A tyrosine lies exposed on a strand of this pseudouridine synthase from unclassified Spirochaetota, close to a loop crowded with charges. Our binder is a nanobody modelled against that surface.

Target sequence: MNDNIRLQKFLSERGVASRRKAEELIISGKIKVNGVVADKLGVKVSANDIVEYDGKILKSVDKVYIVLNKPKNYICSRDAQFNRKSVYDIIREDKKIFTVGRLDYLSEGLIILTNDGDFANGVIHPSKGVKKEYIVESDQKPSANMIKNFINGVNIGDITYKASNIVKTGDSNVLRITLAEGKKREIREVYKFFGLKIKRLLRDKIGKMSLDDLKLSSGEFRYMTKNELEGYIYGNI

Starting nanobody: QVQLQESGGGLVQAGGSLRLSCAVSGITVSTYNLYWYRQAPGKQRELVAIIANNGYIRYADSAKGRFTISRDNTKNTVYLQMDNLKPEDTAVYYCNAARGLTEYWGQGTQVTVSS

The two are predicted to dock like this:
């Protein structure tokens, strides 16, 4: 297996800069690889290479994997706006972690945090086929027409929203909705279009990983190894 | 009523060791994520170590290899063993317990490392 990665990715993973800023640092001659200035994009490095920035040798960064049952009224970004609390107020990690995907301010449930960009891409990229399941409670019973249109694909403005599956629960106001795509605010936009007010939106599954299996209460989180987390998501648990 | 009481701080020469204890009452430590933080004068409070309720342990880079967090569920107590102490470890050390949206802080214990 080829472990070589592009130098700008190497720098970004170690917290030197964003990938774009890292490209600027490379081009301006600020980066040395094995004692030699690396001033061209396209240079690849491995764990055996010595990479230096600002007189300091860059060290390996431990990978962190966390699963949170996100409470309502928390944002997923670090830039708190309008005094809103964020998931980073709950998880005070010294590593530069980020959310794998997002949940809206008023949404609840499973969210993964990590500093492993390749892992994160494997979970959220649509071509990887990782589905998410949501429990959605509305103020009124969703109509058969709404359910049919969401499964078949409904056009709202420029965007087509399509659920992979919708299952009725024992409560007429509650649906289990499976999405294979990550369109922004998809469930909320569809419910709004059909005149439904969402009372609760809970992501209870990412792949095969479920809140029931994890037994996480609102605001609780769990550290995991990469293998353990992959086992939950892909069904080896 | 929940109380977190740190002890074991003090003055120590560089290269020395200290063991901090955080005695907890009013909650069961095994159901909480447990933290040690520290704050040097004029600095922001920073994470030192975590022992999660499932036993998973993480250290800040500054503590890794020198500090050891542990807990004793029968004594309802959290520990921080600090070895090879350096003057930059001088700070007030705080114990914290958190679960969901609930958290509790101790009052802190002073650690001073002389050169």
């Amino acid at each position: 297996m080829n472990d070589n990665i592009r130098l700008q990715k190497f720098l970004s993973e170690r917290g030197v800069a964003s990938r774009r800023k890292a490209e600027e640092l490379i081009i301006s001659g600020k980066i040395k690889v094995n004692g030699v200035v690396a001033d061209k994009l396209g240079v690849k490095v491995s764990a055996n290479d010595i990479v230096e920035y600002d007189g300091k040798i860059l060290k390996s960064v431990d990978k962190v994997y966390i699963v949170l049952n996100k409470p309502k009224n928390y944002i997923c970004s670090r830039d708190a706006q309008f005094n809103r609390k964020s998931v980073y107020d709950i998880i005070r990690e010294d590593k530069k972690i980020f959310t794998v995907g997002r949940l809206d301010y008023l949404s609840e449930g499973l969210i993964i945090l990590t500093n492993d960009g390749d892992f994160a891409n494997g979970v959220i990229h649509p071509s990887k086929g990782v589905k998410k399941e949501y429990i959605v409670e509305s103020d009124q019973k969703p109509s058969a027409n709404m359910i049919k249109n969401f499964i078949n694909g409904v056009n709202i403005g420029d965007i087509t929203y399509k659920a992979s599956n919708i299952v009725k629960t024992g409560d007429s106001n509650v649906l289990r909705i499976t999405l294979a795509e990550g369109k922004k605010r998809e469930i909320r936009e569809v419910y709004k279009f059909f005149g439904l007010k969402i009372k609760r939106l809970l992501r209870d599954k990412i792949g095969k990983m479920s809140l029931d299996d994890l037994k996480l209460s609102s605001g609780e989180f769990r550290y995991m190894t990469k293998n353990e987390l992959e086992g939950y998501i892909y069904g080896n648990i | 009523q929940v109380q977190l009481q740190e002890s074991g701080g003090g003055l120590v020469q560089a290269g020395g060791s200290l063991r901090l204890s955080c005695a907890v009452s009013g909650i069961t430590v095994s159901t909480y994520n447990l933290y040690w933080y520290r704050q040097a004068p004029g600095k922001q409070r920073e994470l030192v170590a975590i022992i999660a309720n499932n036993g998973y342990i993480r250290y800040a880079d500054s503590a890794k290899g020198r500090f050891t967090i542990s807990r004793d569920n029968t004594k309802n107590t959290v520990y921080l063993q600090m070895d090879n102490l350096k003057p930059e470890d001088t700070a007030v050390y705080y114990c914290n317990a958190a679960r969901g949206l609930t958290e509790y802080w101790g009052q802190g214990t002073q650690v001073t490392v002389s050169s």

Every structure and binding outcome here is a prediction, with nothing measured. Numbering runs sequentially along each chain, without an antibody scheme. Each trial changes the template, meaning the best nanobody so far.

## Trial 1: Positions 35 and 54

We begin with Y35V+N54Y. The binder's Tyr35, in CDR1, grazes target Phe221, while Asn54, in CDR2, hydrogen-bonds to the backbone of that exposed tyrosine, Tyr223. The predicted affinity trails the template's by a long way. No reliable pose emerges, but a bulky ring at 54 may spoil the backbone bond.

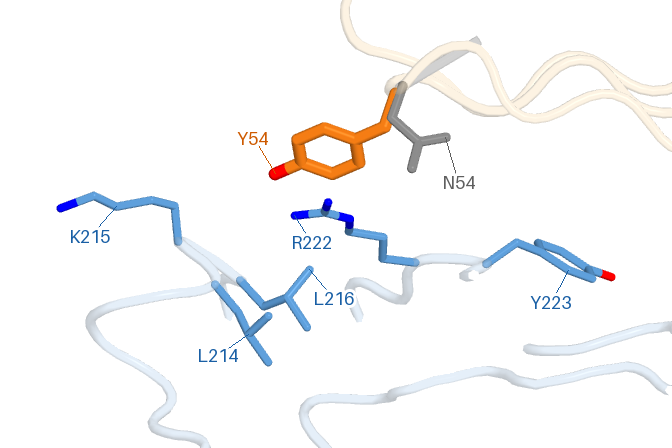
N54Y near target Arg222 and Tyr223, with the old side chain gray, the new one orange and target residues blue. Only one of the repeated predictions is pictured each time, with dashes for its possible hydrogen bonds; the description keeps to bonds found in a majority of the models.

## Trial 2: Positions 58 and 100

In R58E+G100M, CDR2's Arg58 starts out salt-bridged to target Glu93 and Asp94, beside Lys95. CDR3's Gly100 skims target Ile90 and Ser218 through Glu220. The pair severely compromises predicted affinity. The complex is uncertain, though glutamate facing two acids would probably be repelled.

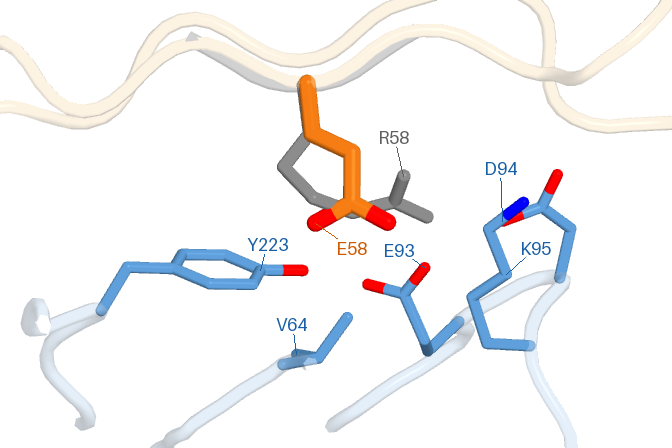
R58E, overlaid on the template's pose, near target Glu93, Asp94 and Lys95.

## Trial 3: Two serines and a lysine

N53S+N54S+A98K replaces the backbone-bonding Asn54 and two binder residues without steady contacts, Asn53 in CDR2 and Ala98 in CDR3. It is expected to leave affinity roughly intact, so the template stays. Ser54 keeps the hydrogen bond, suggesting that another small polar group can serve, and Lys98 rests against target Ile90 and Phe221.

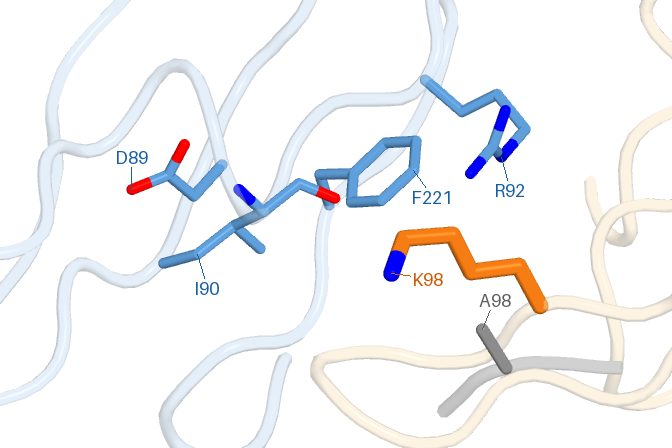
A98K beside target Ile90, Arg92 and Phe221.

## Trial 4: Positions 33 and 56

N33K+Y56V changes CDR1's Asn33, which brushes target Phe221, and CDR2's Tyr56, which leans on target Tyr223. Here's the deal: this variant is predicted to bind far worse. With no trustworthy pose, the contacts cannot tell us which change is responsible.

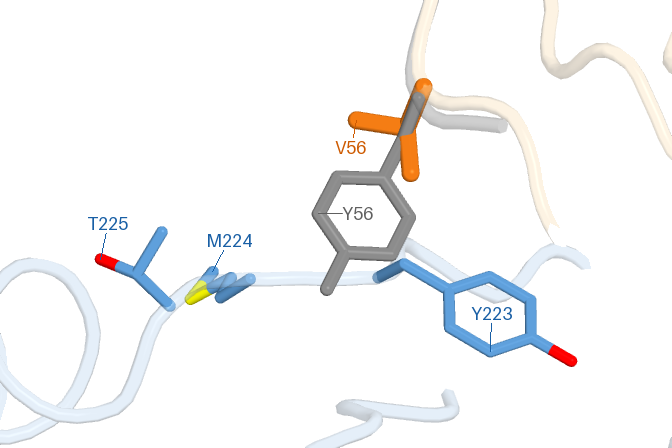
Y56V near target Tyr223, Met224 and Thr225.

## Trial 5: Neighboring asparagines

N53S+N54D revisits the binder's unengaged Asn53 and its Asn54, bonded to the backbone of target Tyr223. Computed affinity falls far short of the template's, and the pose is unresolved. Ser53 is tolerated in trial 3, so suspicion falls on Asp54, whose charged side chain cannot donate a hydrogen bond as asparagine and serine can.

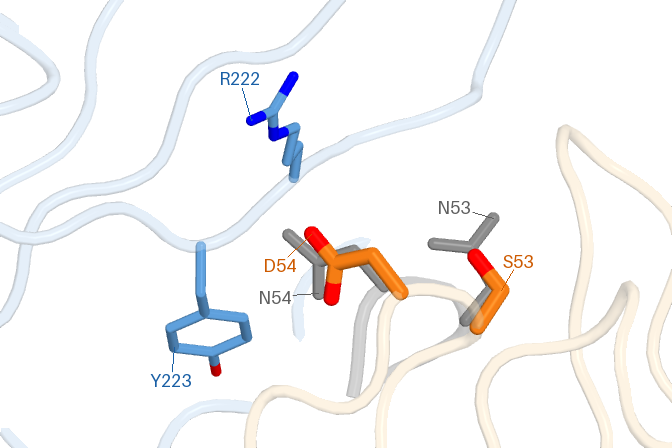
N53S+N54D beside target Arg222 and Tyr223.

## Trial 6: Positions 58 and 98

R58N+A98D swaps the arginine that pairs with target Glu93 and Asp94, plus an alanine with no steady partner. Together they sharply reduce predicted affinity, leaving no convincing pose. Lost salt bridges are a plausible cause, though neither change is tested alone.

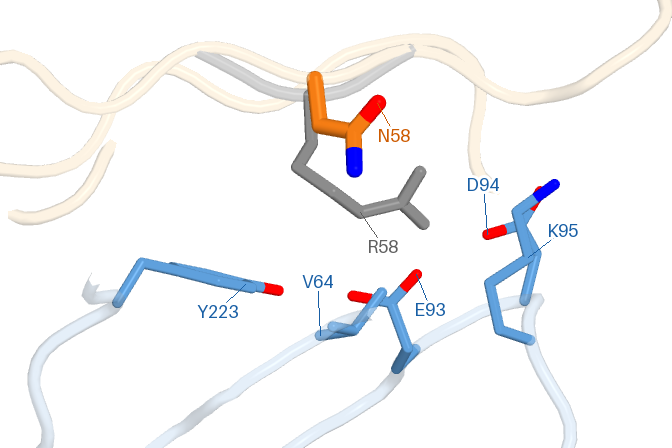
R58N, overlaid on the template's pose, near target Glu93 and Asp94.

## Trial 7: Asparagine and valine

R58N+G100V replaces that same arginine, along with the binder's Gly100, which lightly touches the target around Gly219. This is expected to lower affinity greatly. Again there is no dependable pose. The shared R58N is suspect, but valine may also crowd CDR3.

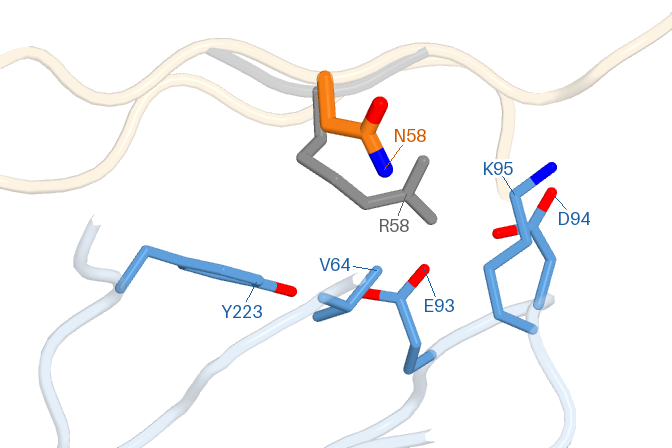
R58N on the template's pose, with target Val64, Glu93, Asp94 and Tyr223.

## Trial 8: Positions 53, 58 and 103

N53S+R58I+E103D alters the binder's free Asn53, its acid-pairing Arg58 and CDR3's Glu103, which salt-bridges to target Arg92. The upshot is a variant predicted to bind worse. Asp103 keeps its bridge and Ile58 settles against target Tyr223. Binder Tyr59 gains a backbone hydrogen bond to target Lys95, while binder Leu101 loses target Tyr74. The new contacts apparently cannot replace Arg58's salt bridges.

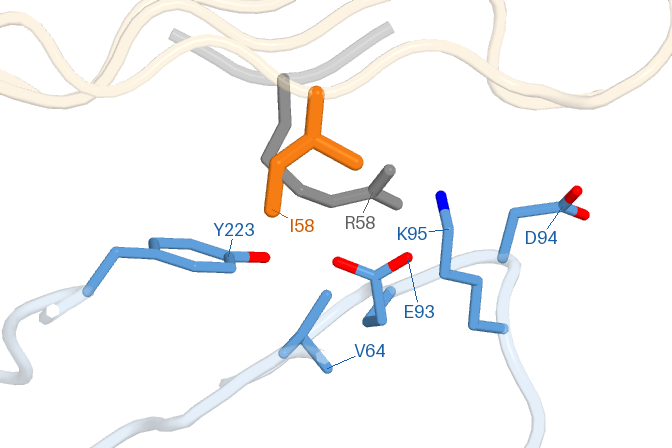
R58I among target Glu93, Asp94, Lys95 and Tyr223.

## Trial 9: Positions 56, 98 and 103

Before Y56L+A98D+E103P, the binder's Tyr56 lies against target Tyr223, Ala98 has no steady contact and Glu103 pairs with target Arg92. The variant's predicted affinity exceeds the template's, and it becomes the new template.

Asp98 takes over the bridge to Arg92 and touches target Phe221. Pro103 rests on Arg92, which also gains a hydrogen bond from the binder's Gly100 backbone. Leu56 only grazes target Met224, binder Ile50 leaves Tyr223, and binder Arg58 reaches target Asp62. The fuller grip on Arg92 may explain the gain, but credit belongs to the trio.

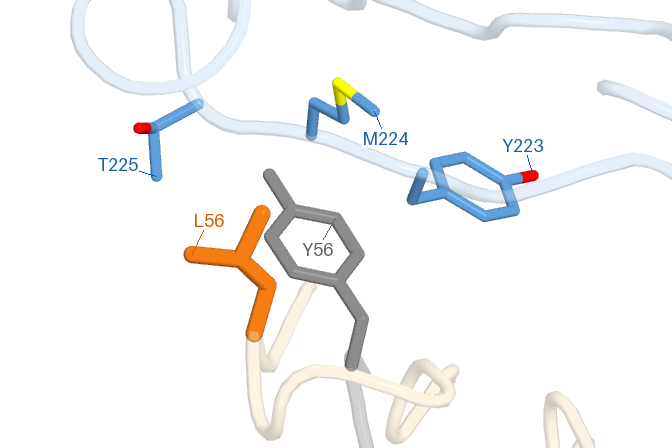
Y56L beside target Tyr223, Met224 and Thr225.

## Trial 10: A change in each CDR

N33R+R58K+P103A replaces Asn33, now against target Tyr223, Arg58 at the target's acids, and Pro103 on target Arg92. The combination badly compromises modelled affinity. No clear pose survives to separate the causes, but keeping a positive charge at 58 is not enough here.

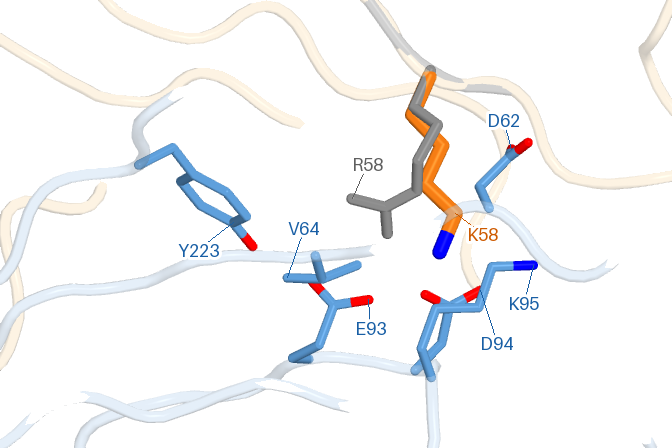
R58K, overlaid on the template's pose, near target Asp62, Glu93 and Asp94.

## Trial 11: Positions 29 and 98

V29I+D98L changes CDR1's Val29, which has no steady contact, and Asp98, the partner of target Arg92. It is expected to lower affinity. Ile29 remains unengaged, while Leu98 touches target Arg92 and Phe221 without a salt bridge. Binder Tyr35 meets Arg92, but Gly100 and Pro103 lose it, suggesting that Asp98 helps organize CDR3 there.

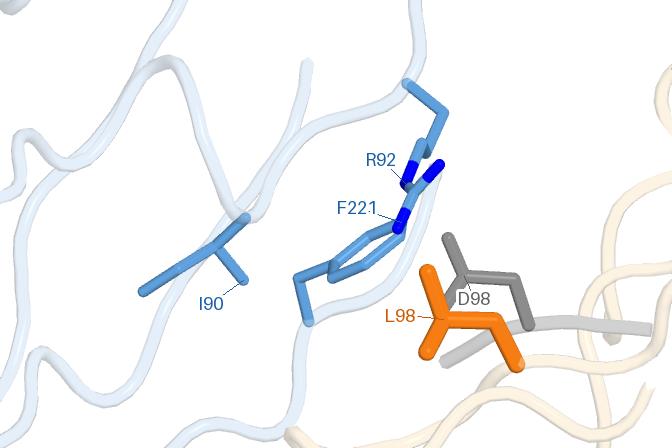
D98L beside target Ile90, Arg92 and Phe221.

## Trial 12: Positions 53 and 56

Next comes N53T+L56N. In the template, Asn53 now bonds to the backbone of target Tyr223, and Leu56 brushes target Met224. So here's the deal: the variant is predicted to bind better, and both changes carry forward. Thr53 just reaches target Arg222, Asn56 skims target Thr225, and both 53 and 54 lose their backbone bonds. These contacts don't explain the gain.

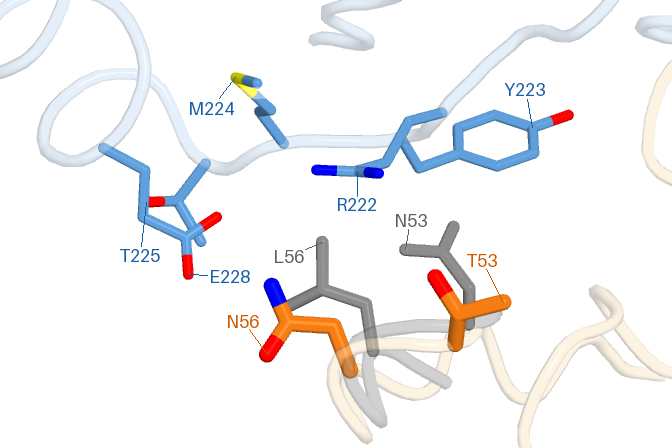
N53T+L56N near target Arg222, Tyr223, Met224 and Thr225.

## Trial 13: Positions 35 and 56

Y35V+N56T replaces two light contacts: Tyr35 with target Phe221 and Tyr223, and Asn56 with target Thr225. Predicted affinity surpasses the template's, so this design takes over. Val35 has no steady partner, Thr56 still grazes Thr225, and binder Asn54 regains its backbone bond to Tyr223, which may help. Val35's acceptance here also points toward N54Y as the trouble in trial 1.

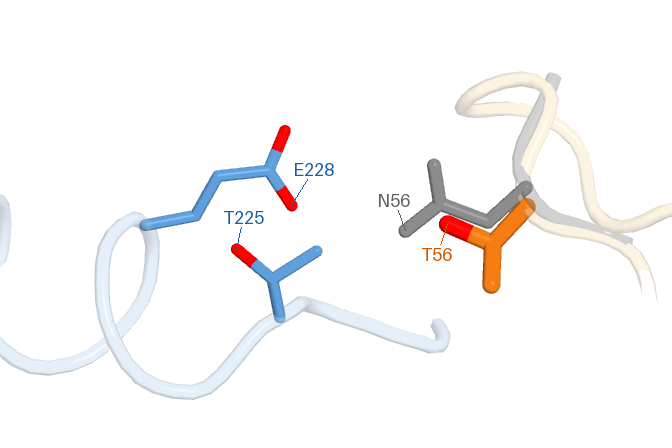
N56T beside target Thr225 and Glu228.

## Trial 14: Positions 33 and 58

N33T+R58D changes Asn33, on target Tyr223, and Arg58, which now lies against target Asp62 and Val64 while bridging Glu93 and Asp94. The pair cuts predicted affinity drastically. No firm pose results, but charge repulsion is a likely contributor, as with glutamate at 58.

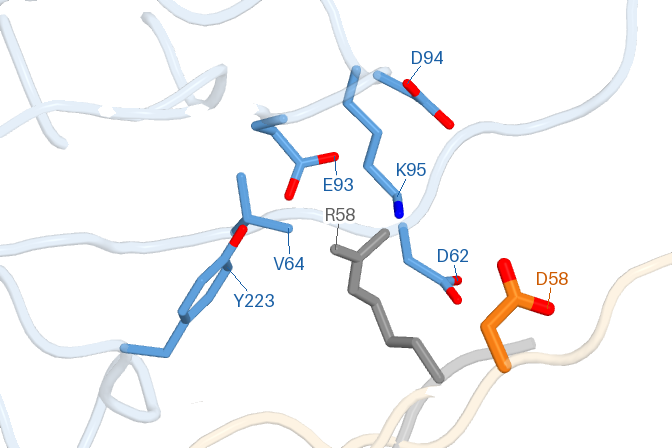
R58D, overlaid on the template's pose, near target Asp62, Val64, Glu93 and Asp94.

## Trial 15: Positions 54 and 58

N54Y+R58K replaces Asn54, now hydrogen-bonded to target Glu228 as well as Tyr223, and the salt-bridging Arg58. It is expected to lower affinity steeply, and the binder's placement is uncertain. Each change appears in an earlier large drop, so either could be responsible.

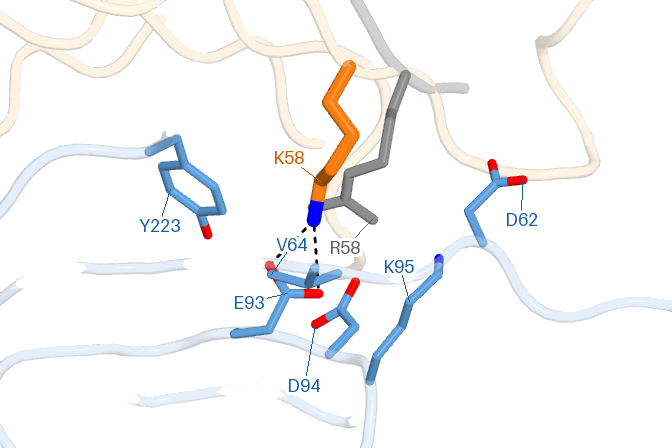
R58K on the template's pose, with target Asp62, Glu93, Asp94 and Lys95.

## Trial 16: Positions 58, 99 and 103

R58Y+R99L+P103V changes Arg58 at the target's acids, CDR3's Arg99, salt-bridged to target Glu220, and Pro103 on target Arg92. The verdict: it is predicted to bind worse. Tyr58 lies against target Val64 and Tyr223, Leu99 keeps its Glu220 contact and a backbone bond to target Phe221, and Val103 still meets Arg92. Binder Leu47 loses target Asp94. Much of the packing survives, so the missing salt bridges probably matter.

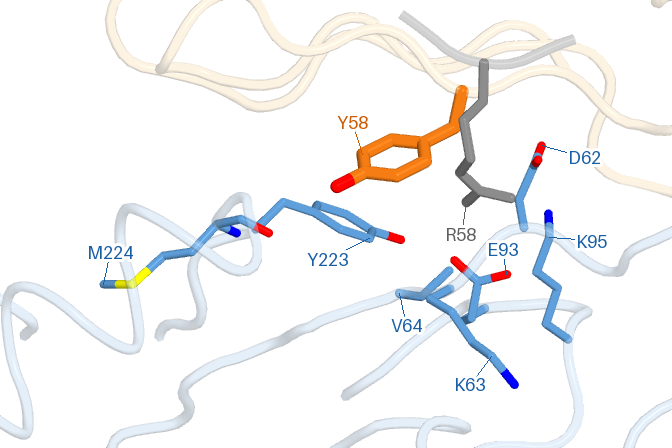
R58Y among target Asp62, Val64, Glu93 and Tyr223.

## What this target wants

The best design comes from trial 13. It carries Y35V+N53T+Y56T+A98D+E103P and is predicted to bind far better than the start, with a confidently modelled interface.

Final nanobody: QVQLQESGGGLVQAGGSLRLSCAVSGITVSTYNLVWYRQAPGKQRELVAIIATNGTIRYADSAKGRFTISRDNTKNTVYLQMDNLKPEDTAVYYCNADRGLTPYWGQGTQVTVSS

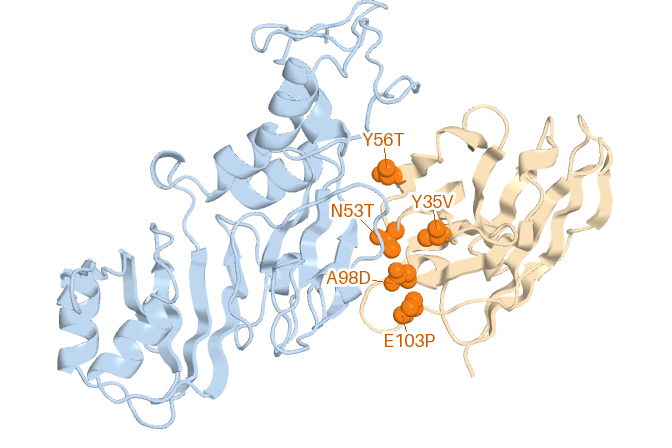
The final complex, with the target pale blue, the binder pale orange and side chains that differ from the start as orange spheres.

The predictions favor arginine at binder position 58, facing target Glu93 and Asp94. Every variant replacing it fares worse, even with lysine, although each carries other changes too. In CDR3, they favor Asp98, Gly100 and Pro103 gathered around target Arg92, Arg99 paired with target Glu220, and hydrophobic Leu101 against target Tyr74 and Ile90. Backbone hydrogen bonds tie this loop to target Gly219 and Phe221.

Around target Tyr223, the favored binder packs with Asn33, Ile50 and Ala52, and offers a small, neutral hydrogen-bond donor at 54. Positions 35 and 56 need no aromatic ring. The predictions argue against bulk or negative charge at 54 and against trading the salt bridges at 58, 98 and 99 for greasy contacts. More tentatively, they discourage replacing Asn33 or enlarging Gly100.